# Side-chain preferences of a nanobody against DndE

A binder at this site on DndE, a DNA sulfur modification protein from Gammaproteobacteria, faces a problem of mixed chemistry. The largely helical surface places aliphatic and aromatic side chains beside charged and polar ones. Covering the former is generally favorable, whereas the latter need new partners when they lose their water. All structures and binding effects described here were inferred by computation, and none was measured.

Target sequence: MNVFPHKFKISASSTAKLKYLKSKTGLTPNILSRFAIALALADENGLGNASVSDLDGQEFNAPTLFGEHLDIYEALLRQFTHQSALEWDPVRHVASLIEVGLHKMGHVRSLKDVALLIGSK

Starting nanobody: DVQLVESGGGLVQAGGSLRLSCAASGFTLKDYMMYWGRQAPGKGREWVSGILLSSRFKYYADSVKGRFTISRDNAKNTLYLQMNNLKPEDTALYYCARDNFLPDNRFYWGQGTQVTVSS

Numbering is sequential along each chain and follows no antibody scheme. DndE residues are marked as the target's, and all others belong to the nanobody. Each trial was made on, and compared with, the best variant so far, termed the working design.

## The CDR3 tip and the helical face

Trial 1 combined K30S in CDR1 with L102S and P103G in CDR3, and predicted affinity rose. L102 had rested against target I118, whereas S102 and G103 only grazed target I31. Position 30 made no lasting contact in either form. Elsewhere, D99 gained a salt bridge to target R34 and a hydrogen bond to target Y73, and S54 gained one to the backbone of target A42. CDR3 may have settled differently, but no single mutation could be credited. All three were carried forward.

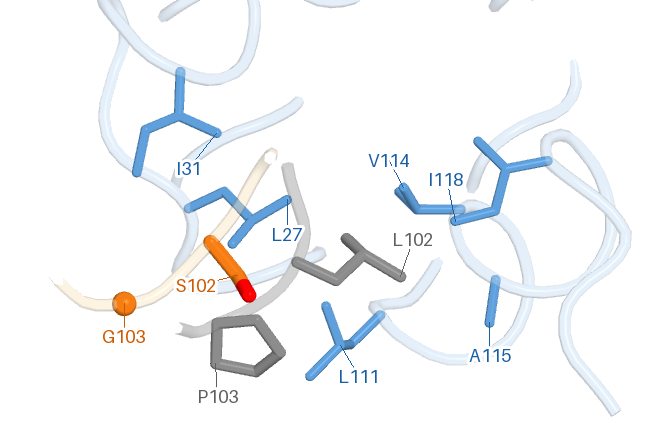
L102S and P103G near target L27, I31 and I118, with old side chains gray, new ones orange and target residues blue. Only one of the repeated predictions is pictured each time, with dashes for its possible hydrogen bonds; only those that persist from model to model count as bonds in the text.

In trial 2, Y59S in CDR2 scored far below the working design. The tyrosine had lain across target I72, A75, L76 and Q79, and the variant could not be placed reliably. Serine was probably too small to cover this mostly nonpolar stretch of helix.

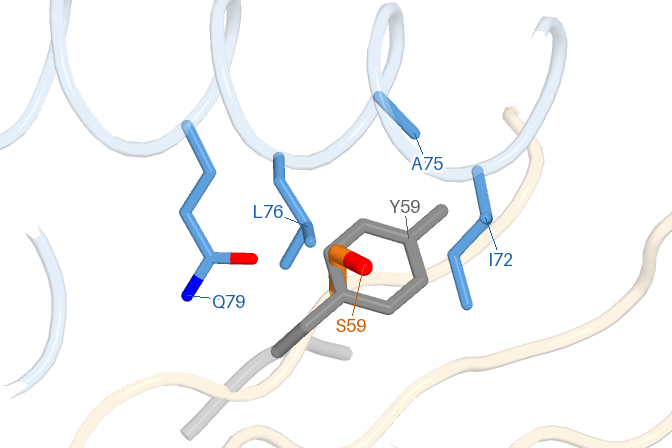
Y59S beside target I72, A75, L76 and Q79.

## Around target R34 and I72

Trial 3, N105Y in CDR3, produced a large predicted loss. The asparagine had hydrogen-bonded to target R34 while sitting against target G67. No dependable complex emerged with tyrosine, whose ring may not fit so close to the target backbone.

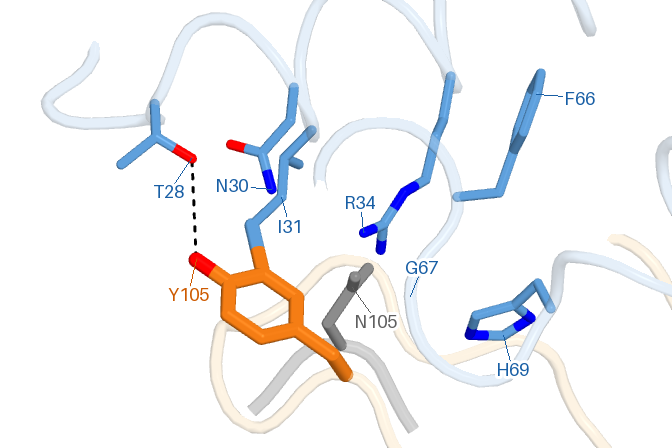
N105Y among target N30, R34, F66 and G67.

With N100S in CDR3, trial 4 ranked lower, and its binding geometry was uncertain. N100 had bonded to target R34 through its backbone, which serine shares, so the contacts did not explain the loss.

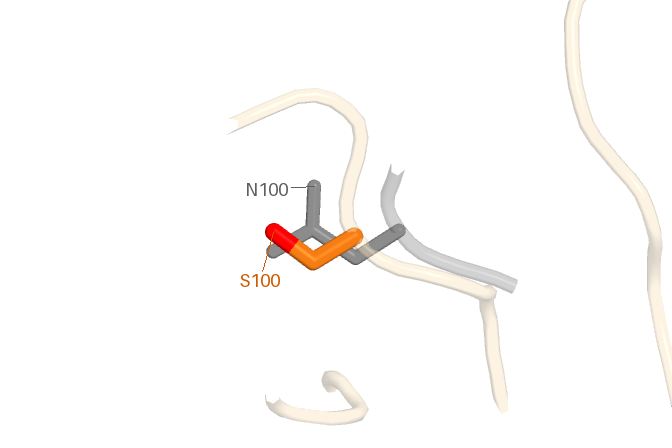
N100S, with no target residue near enough to be drawn.

Predicted affinity fell sharply with D99W in trial 5. This CDR3 aspartate had formed a salt bridge with target R34 and hydrogen bonds with target H69 and Y73. Tryptophan replaces a compact, charged acceptor with a bulky neutral ring, a likely reason why no convincing complex was obtained.

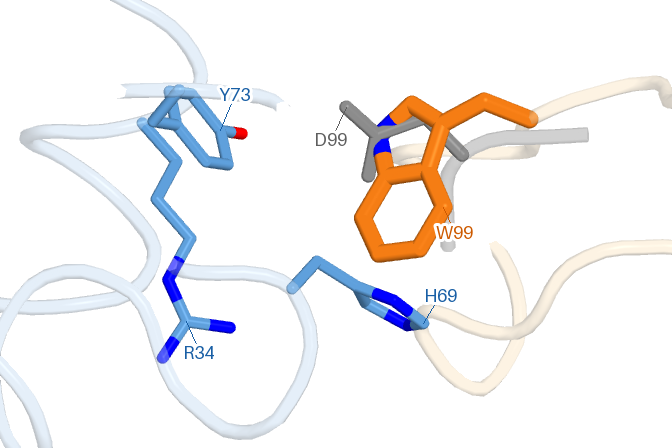
D99W facing target R34, H69 and Y73.

Trial 6 introduced Y35K in CDR1 and was predicted to bind much more weakly. Y35 had leaned on target I72, and the lysine variant had no well-defined placement. A charge next to this aliphatic side chain was probably costly to bury.

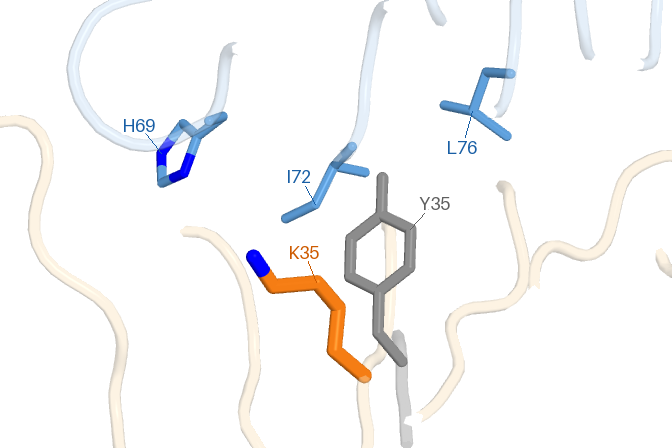
Y35K near target H69, I72 and L76.

F101I in CDR3, trial 7, scored below the working design. Phenylalanine had touched target R34, F35 and A38, but isoleucine reached only target F35. The D99 salt bridge and N100 backbone bond to target R34 also disappeared, as did the contact of F107 with target E68. Hydrophobicity alone seemed insufficient, and the ring may have helped to position the loop.

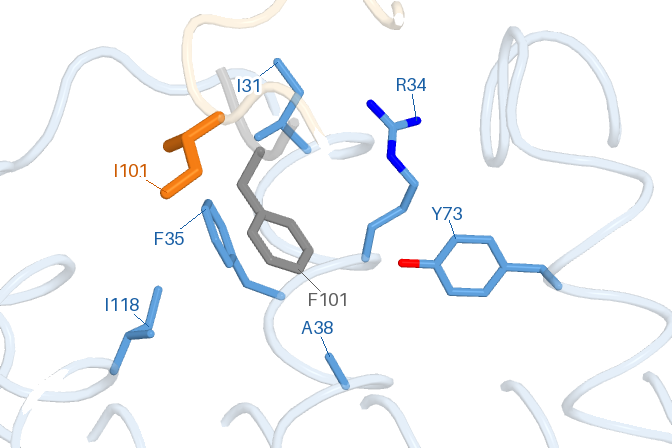
F101I against target R34, F35 and A38.

## The CDR2 and CDR3 surfaces

Trial 8 joined F57S in CDR2 to N100D and F101E, and ranked far lower. F57 had covered target L41, L76 and F80, while N100 and F101 had engaged the helix bearing target R34. The variant could not be positioned with confidence. Losing two rings and adding two carboxylates plausibly suited these nonpolar patches poorly, although the effects were not separable.

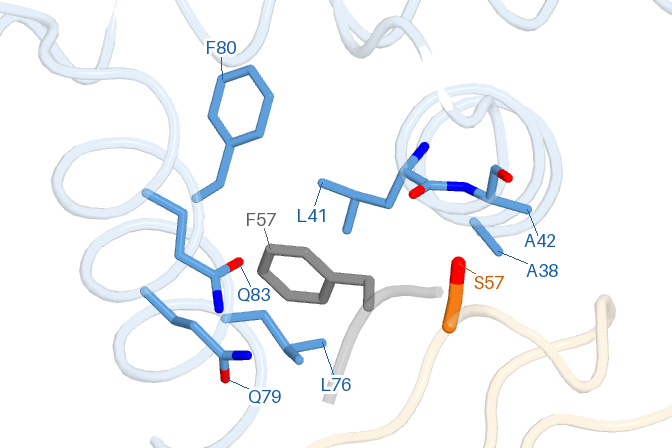
F57S near target L41, L76 and F80.

A large predicted loss followed S54L in trial 9. This CDR2 serine had nestled against target A42 and hydrogen-bonded to its backbone. Leucine lacks the hydroxyl and needs more room, and either difference could explain why the modelled complex became unreliable.

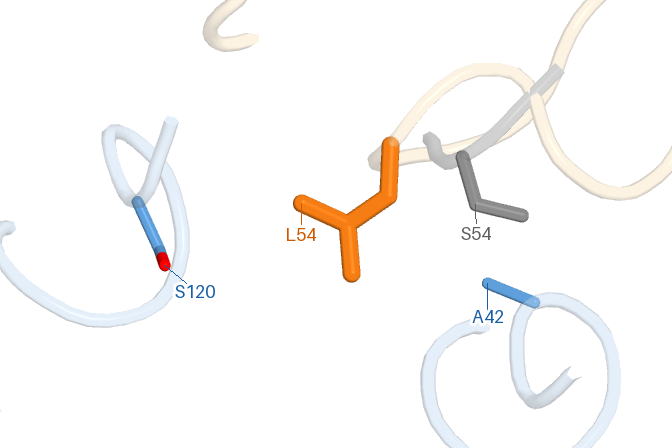
S54L beside target A42 and S120.

Trial 10, comprising Y59H, D99T and R106N, scored far below the working design. It altered the tyrosine lying over target I72 and L76 and removed the charges behind the salt bridges from D99 to target R34 and from CDR3 residue R106 to target E68. No trustworthy arrangement resulted, and any of the mutations might have contributed.

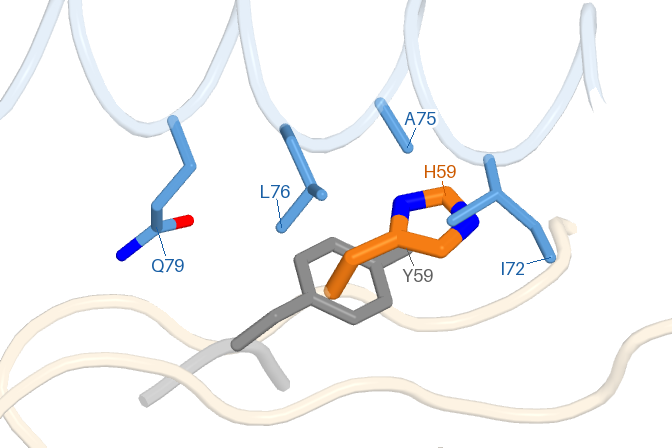
Y59H over target I72, A75, L76 and Q79.

In trial 11, F57K, F101E and R106G together made predicted affinity fall steeply. Charged side chains replaced the rings that had met target L41 and F35, respectively, and glycine could not pair with target E68 as arginine had. Lost nonpolar packing was a plausible cause, though the variant's own contacts remained undetermined.

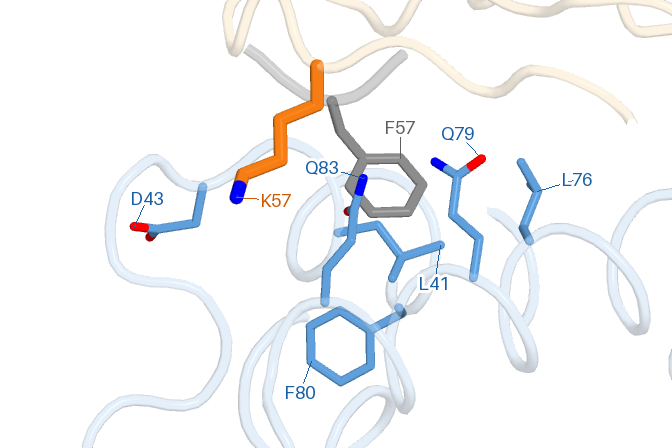
F57K near target L41, L76 and F80, with the variant superimposed on the earlier design's pose.

Y59E, in trial 12, was predicted to bind far more weakly and gave no settled binding mode. Like serine, glutamate offers no broad ring to lay on target I72, A75 and L76. The two single mutations together suggested that the tyrosine's aromatic surface mattered.

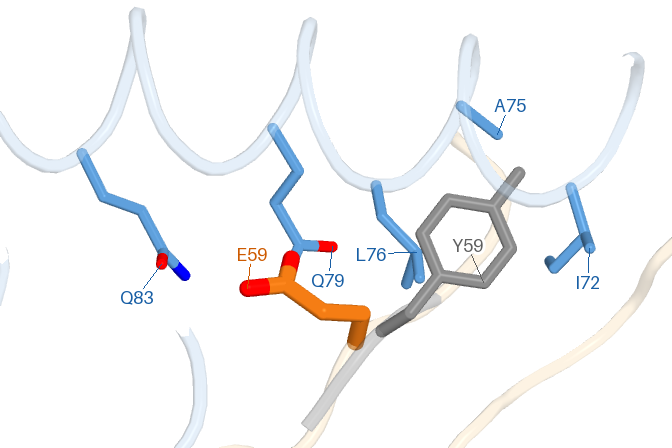
Y59E near target I72, A75, L76 and Q79, with the variant overlaid on the earlier design's pose.

## CDR1 and the target's C-terminal segment

Trial 13, D31S, left predicted affinity essentially unchanged. Aspartate had touched target I118 and G119, and serine retained the contact with target I118. The charge appeared dispensable here, but the mutation was not kept.

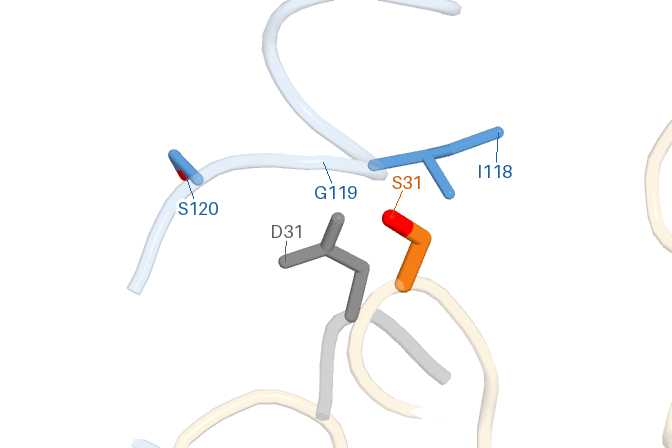
D31S alongside target I118, G119 and S120.

Y32L gave a predicted gain in trial 14. The tyrosine had made no persistent contact, whereas leucine reached target F35, A38 and I118. Nearby L29 also came to rest on target V114, A115 and I118, although the N100 backbone bond to target R34 was lost. A smaller, wholly nonpolar side chain may have let CDR1 approach this hydrophobic patch. Y32L joined the working design.

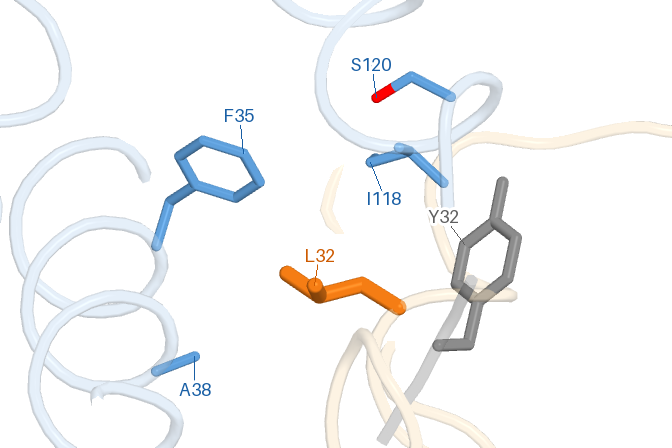
Y32L near target F35, A38 and I118.

## CDR3 and the neighboring loops

In trial 15, N105S ranked about level with the working design and was not retained. Serine preserved the hydrogen bonds to target N30 and R34 and the backbone pairing with target E68, while contacts with target T64, G67 and H69 lapsed. Set beside N105Y, this suggested that the position suited a small polar residue.

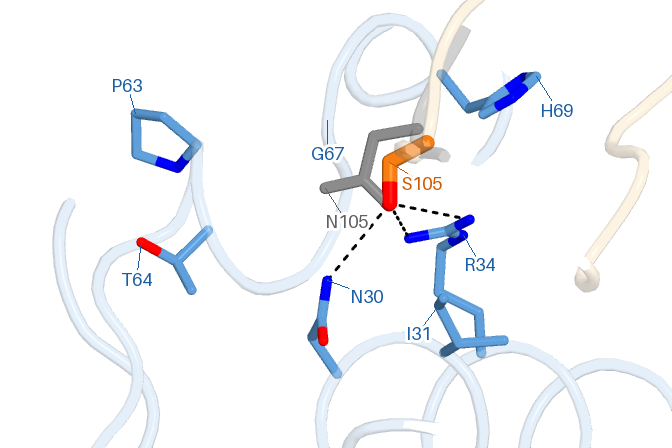
N105S among target N30, R34, T64 and G67.

Trial 16, S102P, was predicted to bind much more tightly. Serine had lacked a stable partner, whereas proline met target L27. Neighboring F101 left target R34 and gained target L27 and V114, and D31 picked up target I118. Contacts of L29 with target V114 and L53 with target K121 were lost. Proline adds nonpolar surface and restricts the backbone, which may have steered F101 into a more hydrophobic setting. The mutation was carried forward.

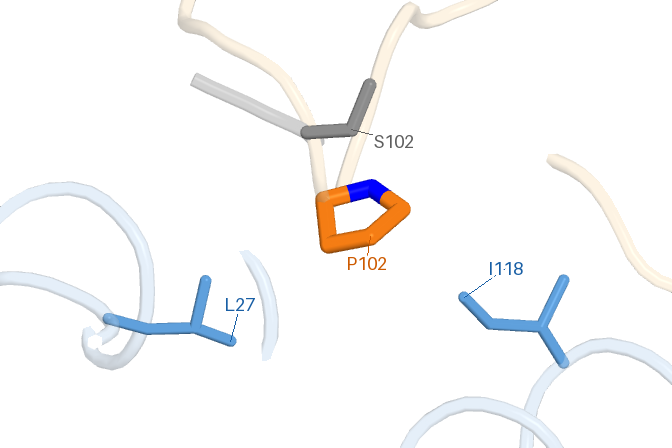
S102P beside target L27 and I118.

With S55L in CDR2, trial 17 scored far below the working design. Serine had sat against target A42, but leucine found no steady partner. D31 and L32 lost target I118, M33 exchanged target A38 for target Y73, and L32 and L52 gained target A38. The added bulk may have shifted the nanobody on the site.

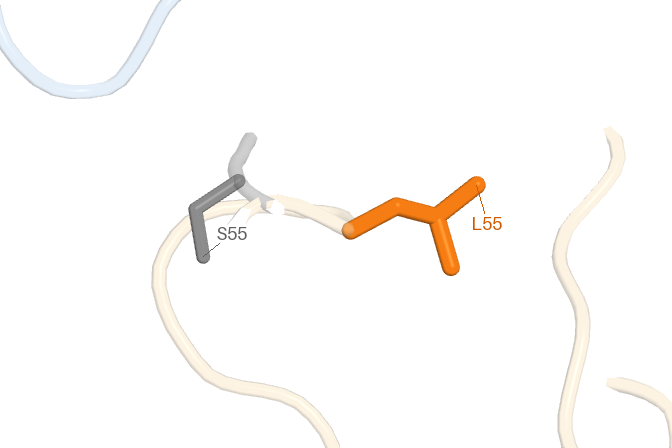
S55L, with the old binder superimposed on the new pose and no target residue close enough to be drawn.

Trial 18 combined L32Y, Y35R and R106H, for a large predicted loss. These positions had contacted target I118, I72 and E68, respectively, and the variant yielded no credible complex. Reversing Y32L and again placing a positive charge at position 35 were both plausible causes, but neither was isolated here.

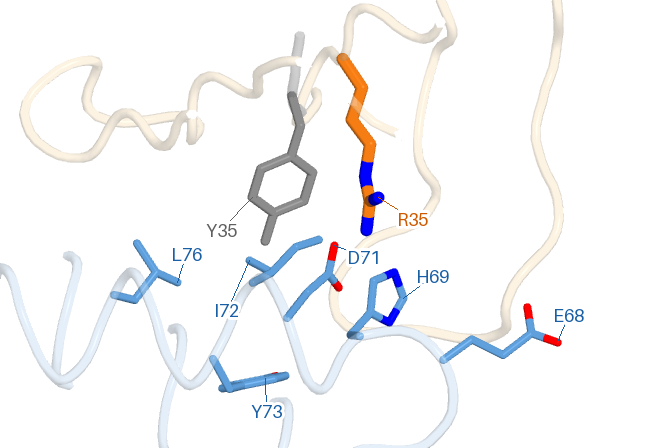
Y35R near target E68, H69, I72 and L76.

## The interface as a whole

The best design was that of trial 16, which carried K30S, Y32L, L102P (by way of serine) and P103G. It ranked far higher than the starting nanobody, and its interface was modelled with confidence.

Final nanobody: DVQLVESGGGLVQAGGSLRLSCAASGFTLSDLMMYWGRQAPGKGREWVSGILLSSRFKYYADSVKGRFTISRDNAKNTLYLQMNNLKPEDTALYYCARDNFPGDNRFYWGQGTQVTVSS

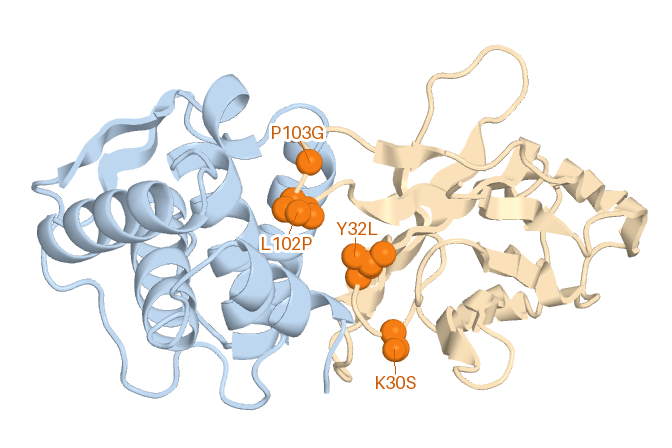
The final complex, with the target pale blue, the nanobody pale orange and side chains that differ from the start shown as orange spheres.

The predictions favor aromatic cover for the target's nonpolar surfaces: Y35 on target I72, Y59 along target I72, A75 and L76, and F101 among target L27, I31, F35, V114 and I118. F57 on target L41 fits this pattern, although it was never mutated alone. They also favor leucine at position 32, near target I118, and proline at position 102, against target L27.

Around target R34, the predictions favor aspartate at position 99, a small hydrogen-bonding residue such as asparagine or serine at position 105, and retention of N100. Beside target A42, they favor serines at positions 54 and 55, while position 31 accepts either aspartate or serine. The changes to avoid are added bulk at positions 54, 55, 99 and 105, and charged or smaller replacements for the rings at positions 35, 59 and 101.